# Designing an antibody Fv against a terminase

How can antibody loops grip a surface that mixes aromatic rings, exposed backbone and charges of both signs? That is the problem posed by this site on a terminase from Alphaproteobacteria, where a glycine-rich loop runs between helices.

The target sequence: MTRLSEMPQATQAGILCNDPQFQKFAATKSGFRGGQFTAQAAAEYLRTTCKIKSRRDLNTDTDAQTNFNALQTEFDAWRGKIASQR

The starting design: VH: QVQLQESGPGLVKPSETLSLTCTVSGGSIIISGHPWGWIRQPPGKGLEWIGSIFGPSITAYNPSLKSRVTISVDTSKNQFSLKMNSMTAADTAVYYCARYDVRPLPGHYGATLSFLGYWGQGTLVTVSS VL: QSALTQPPSVSGAPGQRVAISCTGSSANLNPENRAHWYQQLPRTAPKLLIYGSSNRPSGVPDRFSGSQSGTSASLVITGLQPEDEADYFCQSFDSSLNADVFGTGTKVTVL

The predicted pose of the binder on its target:
């Protein structure tokens, strides 16, 4: 099986945006409550955070790649904290 | 510092559509990563949340108003707007735009503090024939 | 009808203490849904006064304090000043309505 880290970052972002935990993370971090945070909304949060117009930019834009790596690290840390809180 | 200013008509006829714009200066609507909201206050009465927007298209609306409200962003002008259809006399109010500030909630990683830190000065909209 | 209930008015003489209650439900006042407070001086826009139940933003005098317990929140003004005469609103997120909600508002009168 191909590891997630071995895929192009645009593919990783697509998988992440369909993860219900990432959708909840995006809703929490944005401070935006009252709407349903779906995969589409998570993708918009990801694009805003990474400063890109399209996820495909993650395959070529070095600054976007740095922002995406930081986002993944923050999500992994958050996931660990939310699990221990409950 | 971030400043918000409402603009639009002060008078709207019954059944017509209200269109208000909030112009933001001192910060970017999209890049800053904040939610933005519309709130109204009928004369002599309390505050009512209308809706909010995050990024260019993620919206939430007051359930009692949702069927006739649209909030949108124009990134090129750094503005966000309120459109409210089918206005009646009950919709006469001062309309405010606002920005949410967001802070962590210690010990509660599944939630955050999100509150209206910056307000426009408000614009009175009267619905009258 | 209103998700957050406040007394319509409170009053006090200069230098006295007044308290404003904000009564809600488990859906809108709980450890994850915290009260925020806004001051509205006559003919002006609301201004953030307290956030996250008890945090005072920079520039808000320390005579303003807040607390939250159970399904209720409270704003306390000590050393009441004439310029504190205003309307005060609590606000939180209501998880059952999936909406921001404001309290009914309290007029503070300085005697």
């Amino acid at each position: 099986m191909t590891r997630l880290s071995e895929m192009p970052q645009a593919t990783q972002a697509g998988i992440l945006c369909n993860d219900p935990q990432f959708q909840k993370f995006a809703a929490t971090k944005s401070g935006f409550r009252g709407g349903q945070f779906t995969a589409q909304a998570a993708a918009e949060y990801l694009r805003t955070t990474c400063k890109i117009k399209s996820r495909r930019d993650l395959n070529t834009d070095t600054d976007a790649q740095t922002n995406f790596n930081a986002l993944q690290t923050e999500f992994d840390a958050w996931r660990g904290k939310i699990a221990s809180q409950r | 510092q971030v400043q918000l200013q409402e603009s639009g008509p002060g008078l709207v006829k019954p059944s017509e559509t209200l269109s208000l714009t909030c112009t933001v200066s001192g910060g970017s609507i999209i890049i800053s990563g904040h939610p933005w909201g519309w709130i109204r206050q009928p004369p002599g009465k309390g505050l009512e949340w209308i809706g909010s927007i995050f990024g260019p298209s993620i919206t939430a609306y007051n359930p009692s108003l949702k069927s006739r409200v649209t909030i949108s962003v124009d990134t090129s002008k750094n503005q966000f707007s309120l459109k409210m259809n089918s206005m009646t006399a009950a919709d006469t109010a001062v309309y405010y735009c606002a920005r949410y500030d967001v802070r962590p909630l210690p010990g509660h990683y599944g939630a955050t503090l999100s509150f209206l830190g910056y307000w426009g000065q408000g614009t009175l909209v009267t619905v009258s024939s | 009808q209103s998700a957050l209930t406040q007394p319509p008015s409170v009053s006090g003489a200069p230098g006295q203490r007044v308290a404003i209650s904000c009564t809600g439900s488990s859906a809108n006042l709980n450890p994850e849904n915290r009260a925020h407070w806004y001051q509205q001086l006559p003919r002006t826009a609301p201004k953030l006064l307290i956030y996250g139940s008890s945090n005072r933003p920079s520039g808000v005098p320390d005579r303003f304090s807040g607390s939250q317990s159970g399904t209720s929140a409270s704003l306390v003004i000590t050393g009441l000043q004439p310029e504190d005469e205003a309307d005060y609103f609590c606000q939180s997120f209501d998880s059952s309505l999936n909406a921001d909600v404001f309290g009914t508002g309290t007029k503070v009168t300085v005697l």

H: and L: mark the antibody's heavy and light chains, and unprefixed residues belong to the target. Numbering is sequential along each chain. Every structure and outcome here is a computed prediction, with no affinity measurement behind it.

1. H:Ala60 in CDR-H2 rests against Phe32 and Gly34, while H:Tyr109 in CDR-H3 touches Lys81 and has a backbone hydrogen bond with Trp78. What happens with H:Ala60 to Pro and H:Tyr109 to Phe together? Result: The variant ranks far worse than the start. No reliable binding pose emerges. Proline may distort the backbone, or the tyrosine hydroxyl may matter, but the pair cannot separate these possibilities.

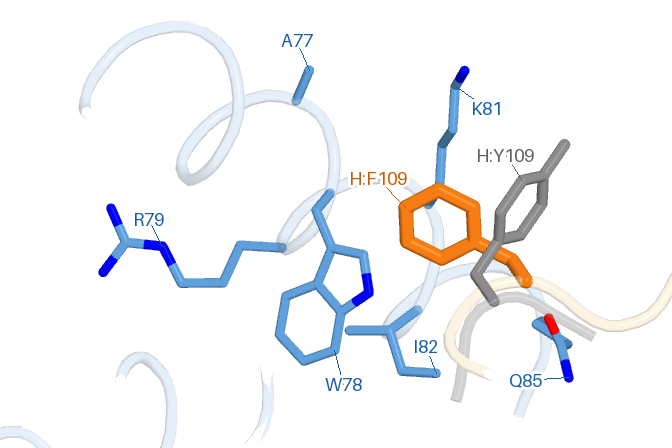
H:Tyr109 to Phe near Trp78, Lys81 and Ile82, overlaid on the earlier pose, with the old side chain gray, the new one orange and target residues blue. In every panel, a dashed line is a polar contact in that particular model; the discussion ignores those that don't recur across predictions.

2. H:Gly55 in CDR-H2 only grazes Glu44. What does H:Gly55 to Ser do? Result: The ranking hardly moves, and the start remains the running best. Serine hydrogen-bonds to Glu44 and contacts shift elsewhere. An exposed hydrogen bond may do little more than replace one with water.

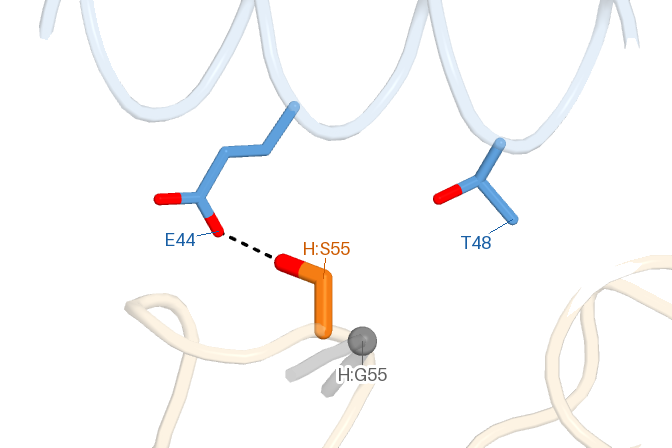
H:Gly55 to Ser, with Glu44 and Thr48.

3. H:Gly107 in CDR-H3 lies just within reach of Gln85. How does H:Gly107 to Asn fare? Result: The predicted effect is neutral. A backbone hydrogen bond to Gln85 appears, but L:Asn98 loses its bond to Gly34, so the changes may cancel.

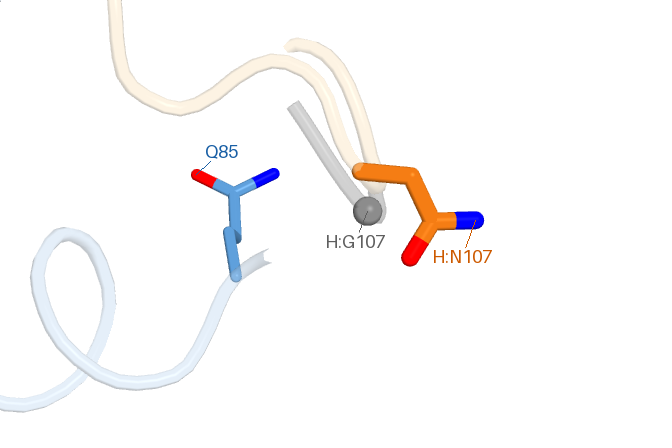
H:Gly107 to Asn, with Gln85.

4. H:Pro35 in CDR-H1 leans on Phe32, and H:Ser57 in CDR-H2 hydrogen-bonds to Glu44. What follows from H:Pro35 to Ser with H:Ser57 to Thr? Result: The variant is level with the running best. Threonine preserves the bond, while the new serine only brushes Ser30 and Phe32. The pair seems tolerated but is not kept.

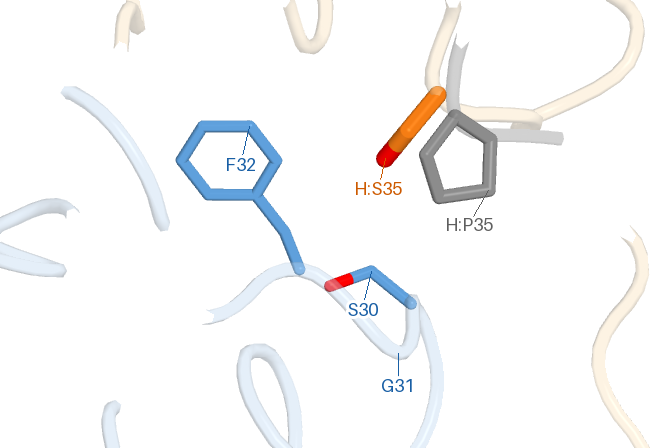
H:Pro35 to Ser, with Ser30, Gly31 and Phe32.

5. L:Asp100 in CDR-L3 has no stable contact with the target. Does L:Asp100 to Glu matter? Result: The mutation is predicted to strengthen binding, and the variant becomes the running best. Glutamate forms a salt bridge with Arg33. The charge is unchanged, so the likely benefit is reach: an extra methylene brings the carboxylate to the arginine.

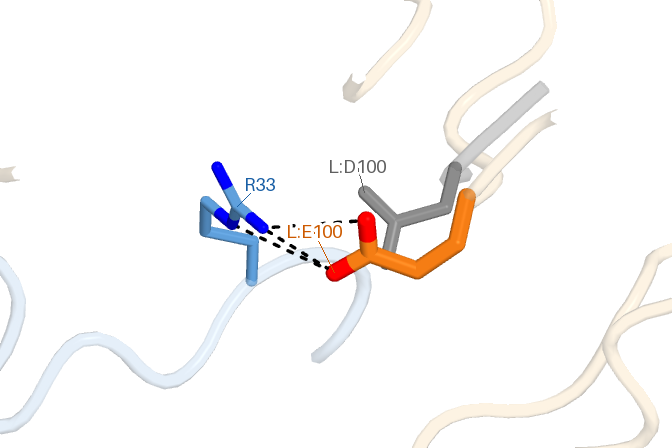
L:Asp100 to Glu, with Arg33.

6. H:Phe54 in CDR-H2 nestles among Ser30, Phe32, Phe37 and Tyr45. What does H:Phe54 to Met bring? Result: The modelled interface deteriorates. Methionine keeps the other neighbours but loses Tyr45, and H:Tyr109 loses its hold on Trp78 and Ile82. A flat, rigid ring probably fills this aromatic cluster better than a flexible chain.

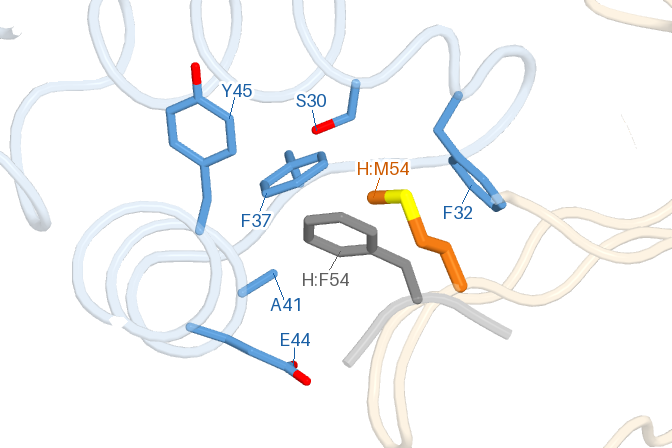
H:Phe54 to Met, with Ser30, Phe32, Phe37 and Tyr45.

7. H:Tyr109 now lies against Lys81 and Ile82, its backbone bonded to Trp78. What about H:Tyr109 to Trp? Result: The variant ranks about the same and is set aside. The indole spreads onto Trp78 and Gln85, and a backbone bond to Gln85 forms. The site evidently has room, though the contacts do not explain why the extra surface earns nothing.

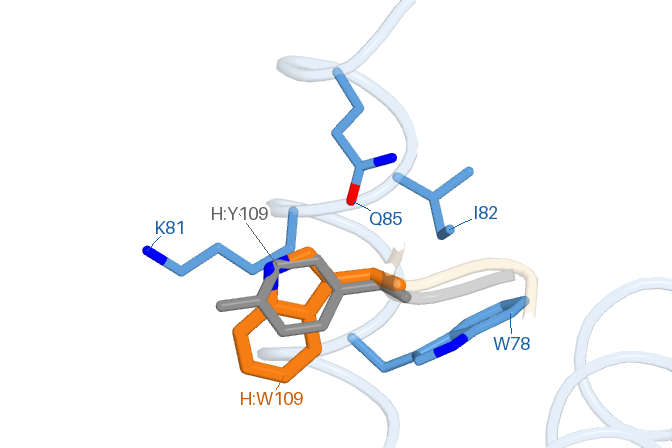
H:Tyr109 to Trp, with Trp78, Lys81, Ile82 and Gln85.

8. H:Thr112 in CDR-H3 makes only glancing contact with Thr28, Gly31 and Arg33. How does the site respond to H:Thr112 to Arg? Result: The predicted effect is negative. Arginine reaches Thr28 and Lys29, placing its positive charge near the lysine's. Repulsion may contribute, as may the loss of a small polar side chain.

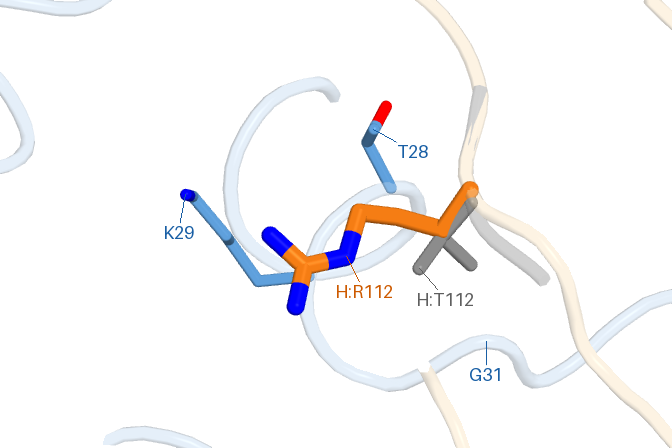
H:Thr112 to Arg, with Thr28, Lys29 and Gly31.

9. L:Phe93 in CDR-L3 covers Arg33 and Gly34. What comes of L:Phe93 to Asp? Result: The variant is inferior by the score. Aspartate forms a salt bridge with Arg33, but both it and L:Asn98 lose contact with Gly34. With L:Glu100 already supplying a countercharge, a ring covering the loop seems worth more than another acid.

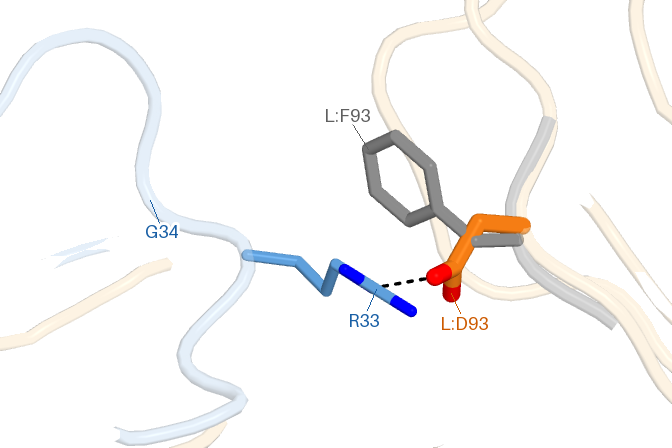
L:Phe93 to Asp, with Arg33 and Gly34.

10. H:Thr112 still skirts Thr28, Gly31 and Arg33. What if the mutation is H:Thr112 to Ile? Result: The modelled interface deteriorates sharply. Isoleucine presses against Thr28 and Lys29, H:Val102 leaves Ser30, and CDR-H2 gains backbone bonds to Glu44. Since isoleucine is uncharged, repulsion cannot be the whole story at this position. Added bulk or the missing hydroxyl may shift the fit.

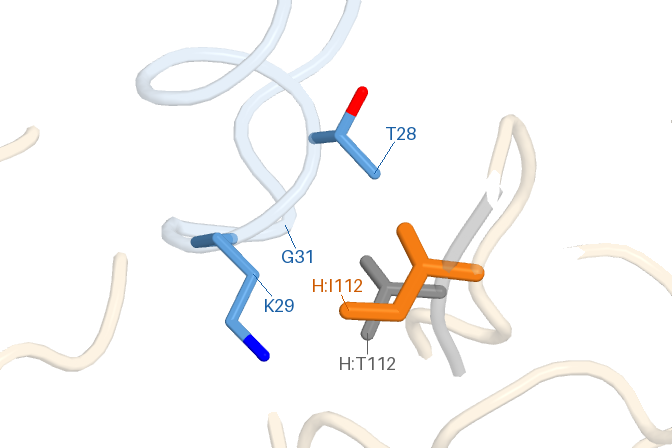
H:Thr112 to Ile, with Thr28, Lys29 and Gly31.

11. H:Pro56 in CDR-H2 touches Glu44. H:Ser114 in CDR-H3 hydrogen-bonds to the backbone of Gly31 and has a backbone bond with Arg33. How do H:Pro56 to Thr and H:Ser114 to Val perform together? Result: The variant ranks better, and both mutations join the running best. H:Thr56 bonds to Glu44 through side chain and backbone, plausibly using the hydroxyl and amide hydrogen that proline lacks. Valine gives up the Gly31 bond but fits against Gly31 and Arg33, keeping the backbone bond. H:Thr112 also gains a hydrogen bond to the Thr28 backbone. Neither mutation can be credited alone.

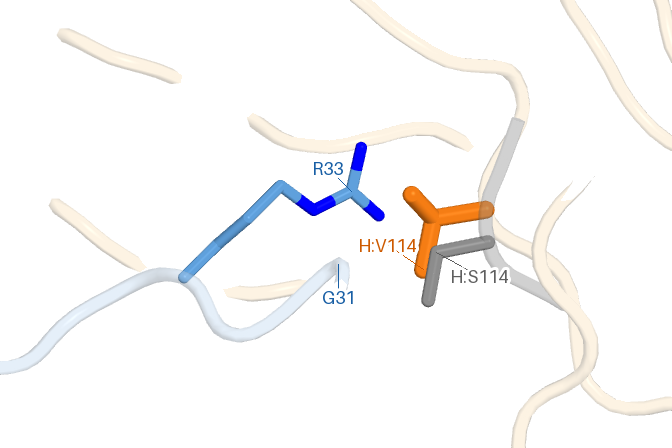
H:Ser114 to Val, with Gly31 and Arg33.

12. H:Thr112 now sits against Thr28 and bonds to its backbone. What is the effect of H:Thr112 to Val? Result: This mutation is predicted to weaken binding. Valine only skims Thr28 and Gly31, and nearby CDR-H3 contacts with Trp78, Ile82 and Gln85 disappear. Valine has nearly threonine's shape, which points to the hydroxyl, a group that arginine and isoleucine also lack.

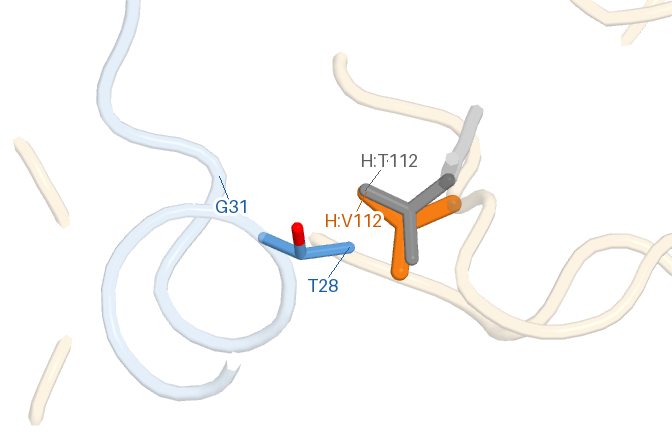
H:Thr112 to Val, with Thr28 and Gly31.

13. H:Ile30 in CDR-H1 has a faint contact with Thr48. Does H:Ile30 to Val change anything? Result: The ranking is essentially unchanged. Valine is just as peripheral, suggesting that this position contributes little.

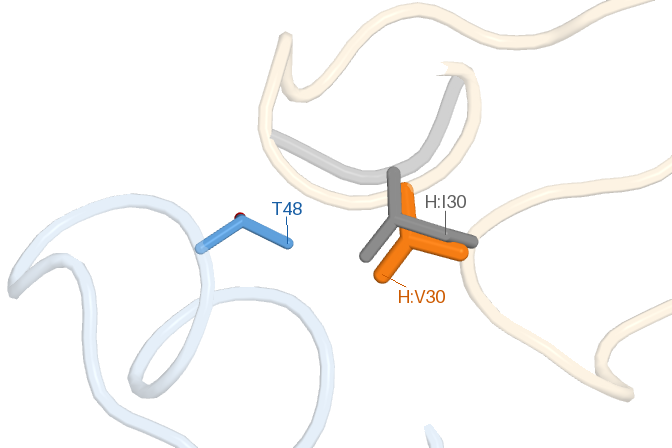
H:Ile30 to Val, with Thr48.

14. H:Tyr109 lies along Lys81, Ile82 and Gln85, with backbone bonds to Trp78 and Gln85, while L:Phe93 covers Arg33 and Gly34. What happens with H:Tyr109 to Phe plus L:Phe93 to His? Result: The predicted effect is strongly negative. H:Phe109 keeps its packing but loses the Gln85 bond. Histidine loses Gly34, H:Val114 parts from Arg33, and H:Phe54 from Phe37. Histidine may unsettle the grip on the loop, as aspartate seemed to. Yet H:Phe109 also appeared in variant 1, so either mutation could be responsible.

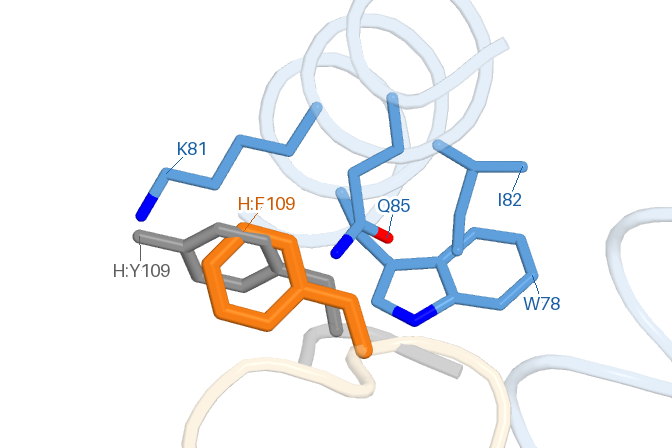
H:Tyr109 to Phe, with Trp78, Lys81, Ile82 and Gln85.

15. H:Ile58 in CDR-H2 contacts Phe32, Gln40, Ala41 and Glu44. Where does H:Ile58 to Ala lead? Result: The modelled interface improves, giving a new running best. Alanine touches Phe32 and Phe37, while H:Ser57 gains contact with Gln40 and H:Pro35 with Gly31. Isoleucine may have acted as a spacer, and its removal seems to let the loops settle closer.

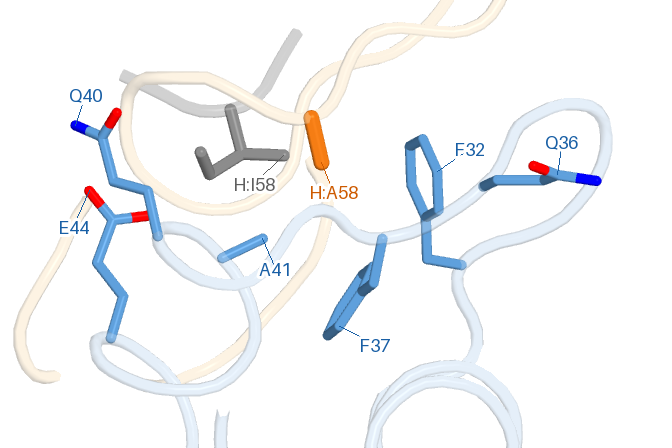
H:Ile58 to Ala, with Phe32, Phe37, Gln40, Ala41 and Glu44.

16. H:Val114 rests on Gly31 and Arg33, with a backbone bond to the latter. What does H:Val114 to Pro do? Result: The variant ties with the running best and is not adopted. Proline keeps the packing but loses the bond. Compact nonpolar contact may be enough here, or rigidity may offset the loss.

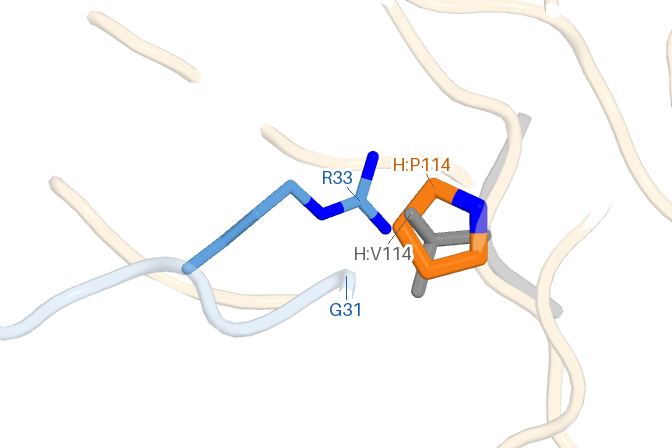
H:Val114 to Pro, with Gly31 and Arg33.

17. H:Gly110 in CDR-H3 is only marginally in contact with Thr28 and Ile82. How does H:Gly110 to Val compare? Result: No clear change in binding is predicted. Valine meets Ile82, and H:Tyr109 trades its backbone bond with Trp78 for packing against Ala77 and Trp78. Gains and losses appear to balance.

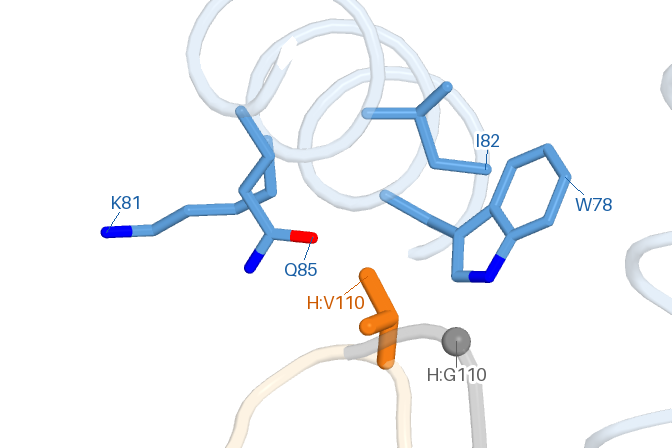
H:Gly110 to Val, with Trp78, Lys81, Ile82 and Gln85.

18. H:Gly55 still sits at the edge of Glu44. What follows from H:Gly55 to Asp? Result: The variant ranks worse. Aspartate hydrogen-bonds to Gln40 but puts a negative charge beside Glu44, and H:Thr56 loses its bonds to that glutamate. Serine was tolerated here in an earlier design, so charge is a likelier cause than the mere presence of a side chain.

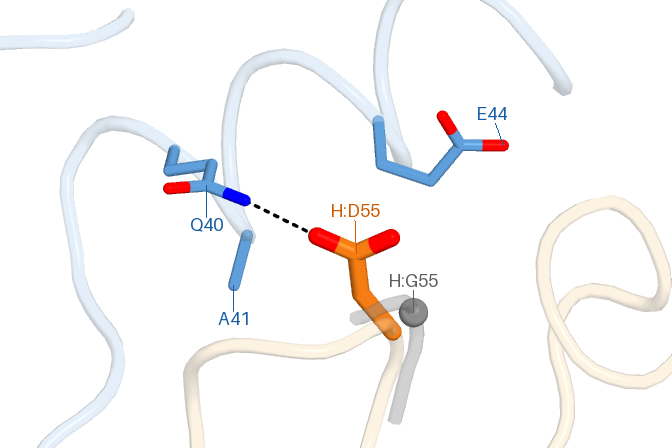
H:Gly55 to Asp, with Gln40, Ala41 and Glu44.

The overall best is variant 15, which carries L:Asp100 to Glu, H:Pro56 to Thr, H:Ser114 to Val and H:Ile58 to Ala. It ranks far better than the start, and its interface is modelled with confidence.

Its sequence: VH: QVQLQESGPGLVKPSETLSLTCTVSGGSIIISGHPWGWIRQPPGKGLEWIGSIFGTSATAYNPSLKSRVTISVDTSKNQFSLKMNSMTAADTAVYYCARYDVRPLPGHYGATLVFLGYWGQGTLVTVSS VL: QSALTQPPSVSGAPGQRVAISCTGSSANLNPENRAHWYQQLPRTAPKLLIYGSSNRPSGVPDRFSGSQSGTSASLVITGLQPEDEADYFCQSFDSSLNAEVFGTGTKVTVL

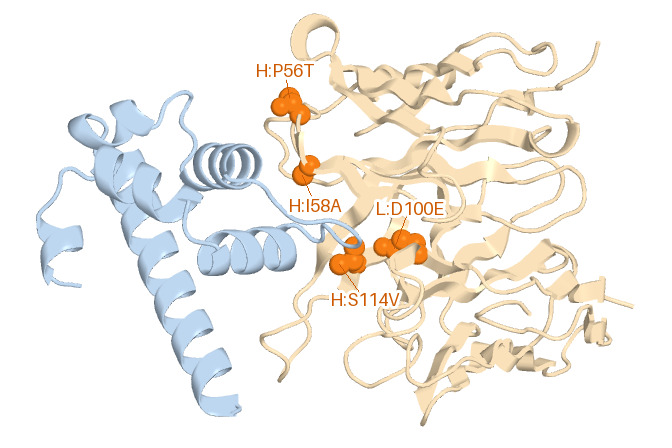
The final complex, with the target pale blue, the binder pale orange and side chains that differ from the start as orange spheres.

What, then, does this target want from a binder? At the aromatic cluster of Phe32, Phe37 and Tyr45, the predictions favor a ring at H:Phe54, flanked by small side chains at H:Ala58 and H:Ala60. Around Arg33, they favor an acid long enough to reach, L:Glu100, with L:Phe93 covering the loop and L:Asn98 bonding to Gly34. A compact nonpolar residue such as H:Val114 fits beside them.

The polar edges appear to suit neutral hydroxyls: H:Thr112 against the Thr28 backbone, and H:Thr56 against Gln40 and Glu44, although the latter is tested only alongside H:Val114. Tyrosine or tryptophan serves at H:109, along Lys81 and Ile82.

The predictions disfavor like charges beside Glu44 or Lys29, nonpolar replacements for H:Thr112, bulk at H:58, and giving up the phenyl ring at H:54 or L:93. Extra contacts at the rim bring no clear predicted gain, so a new contact is best judged together with what it displaces.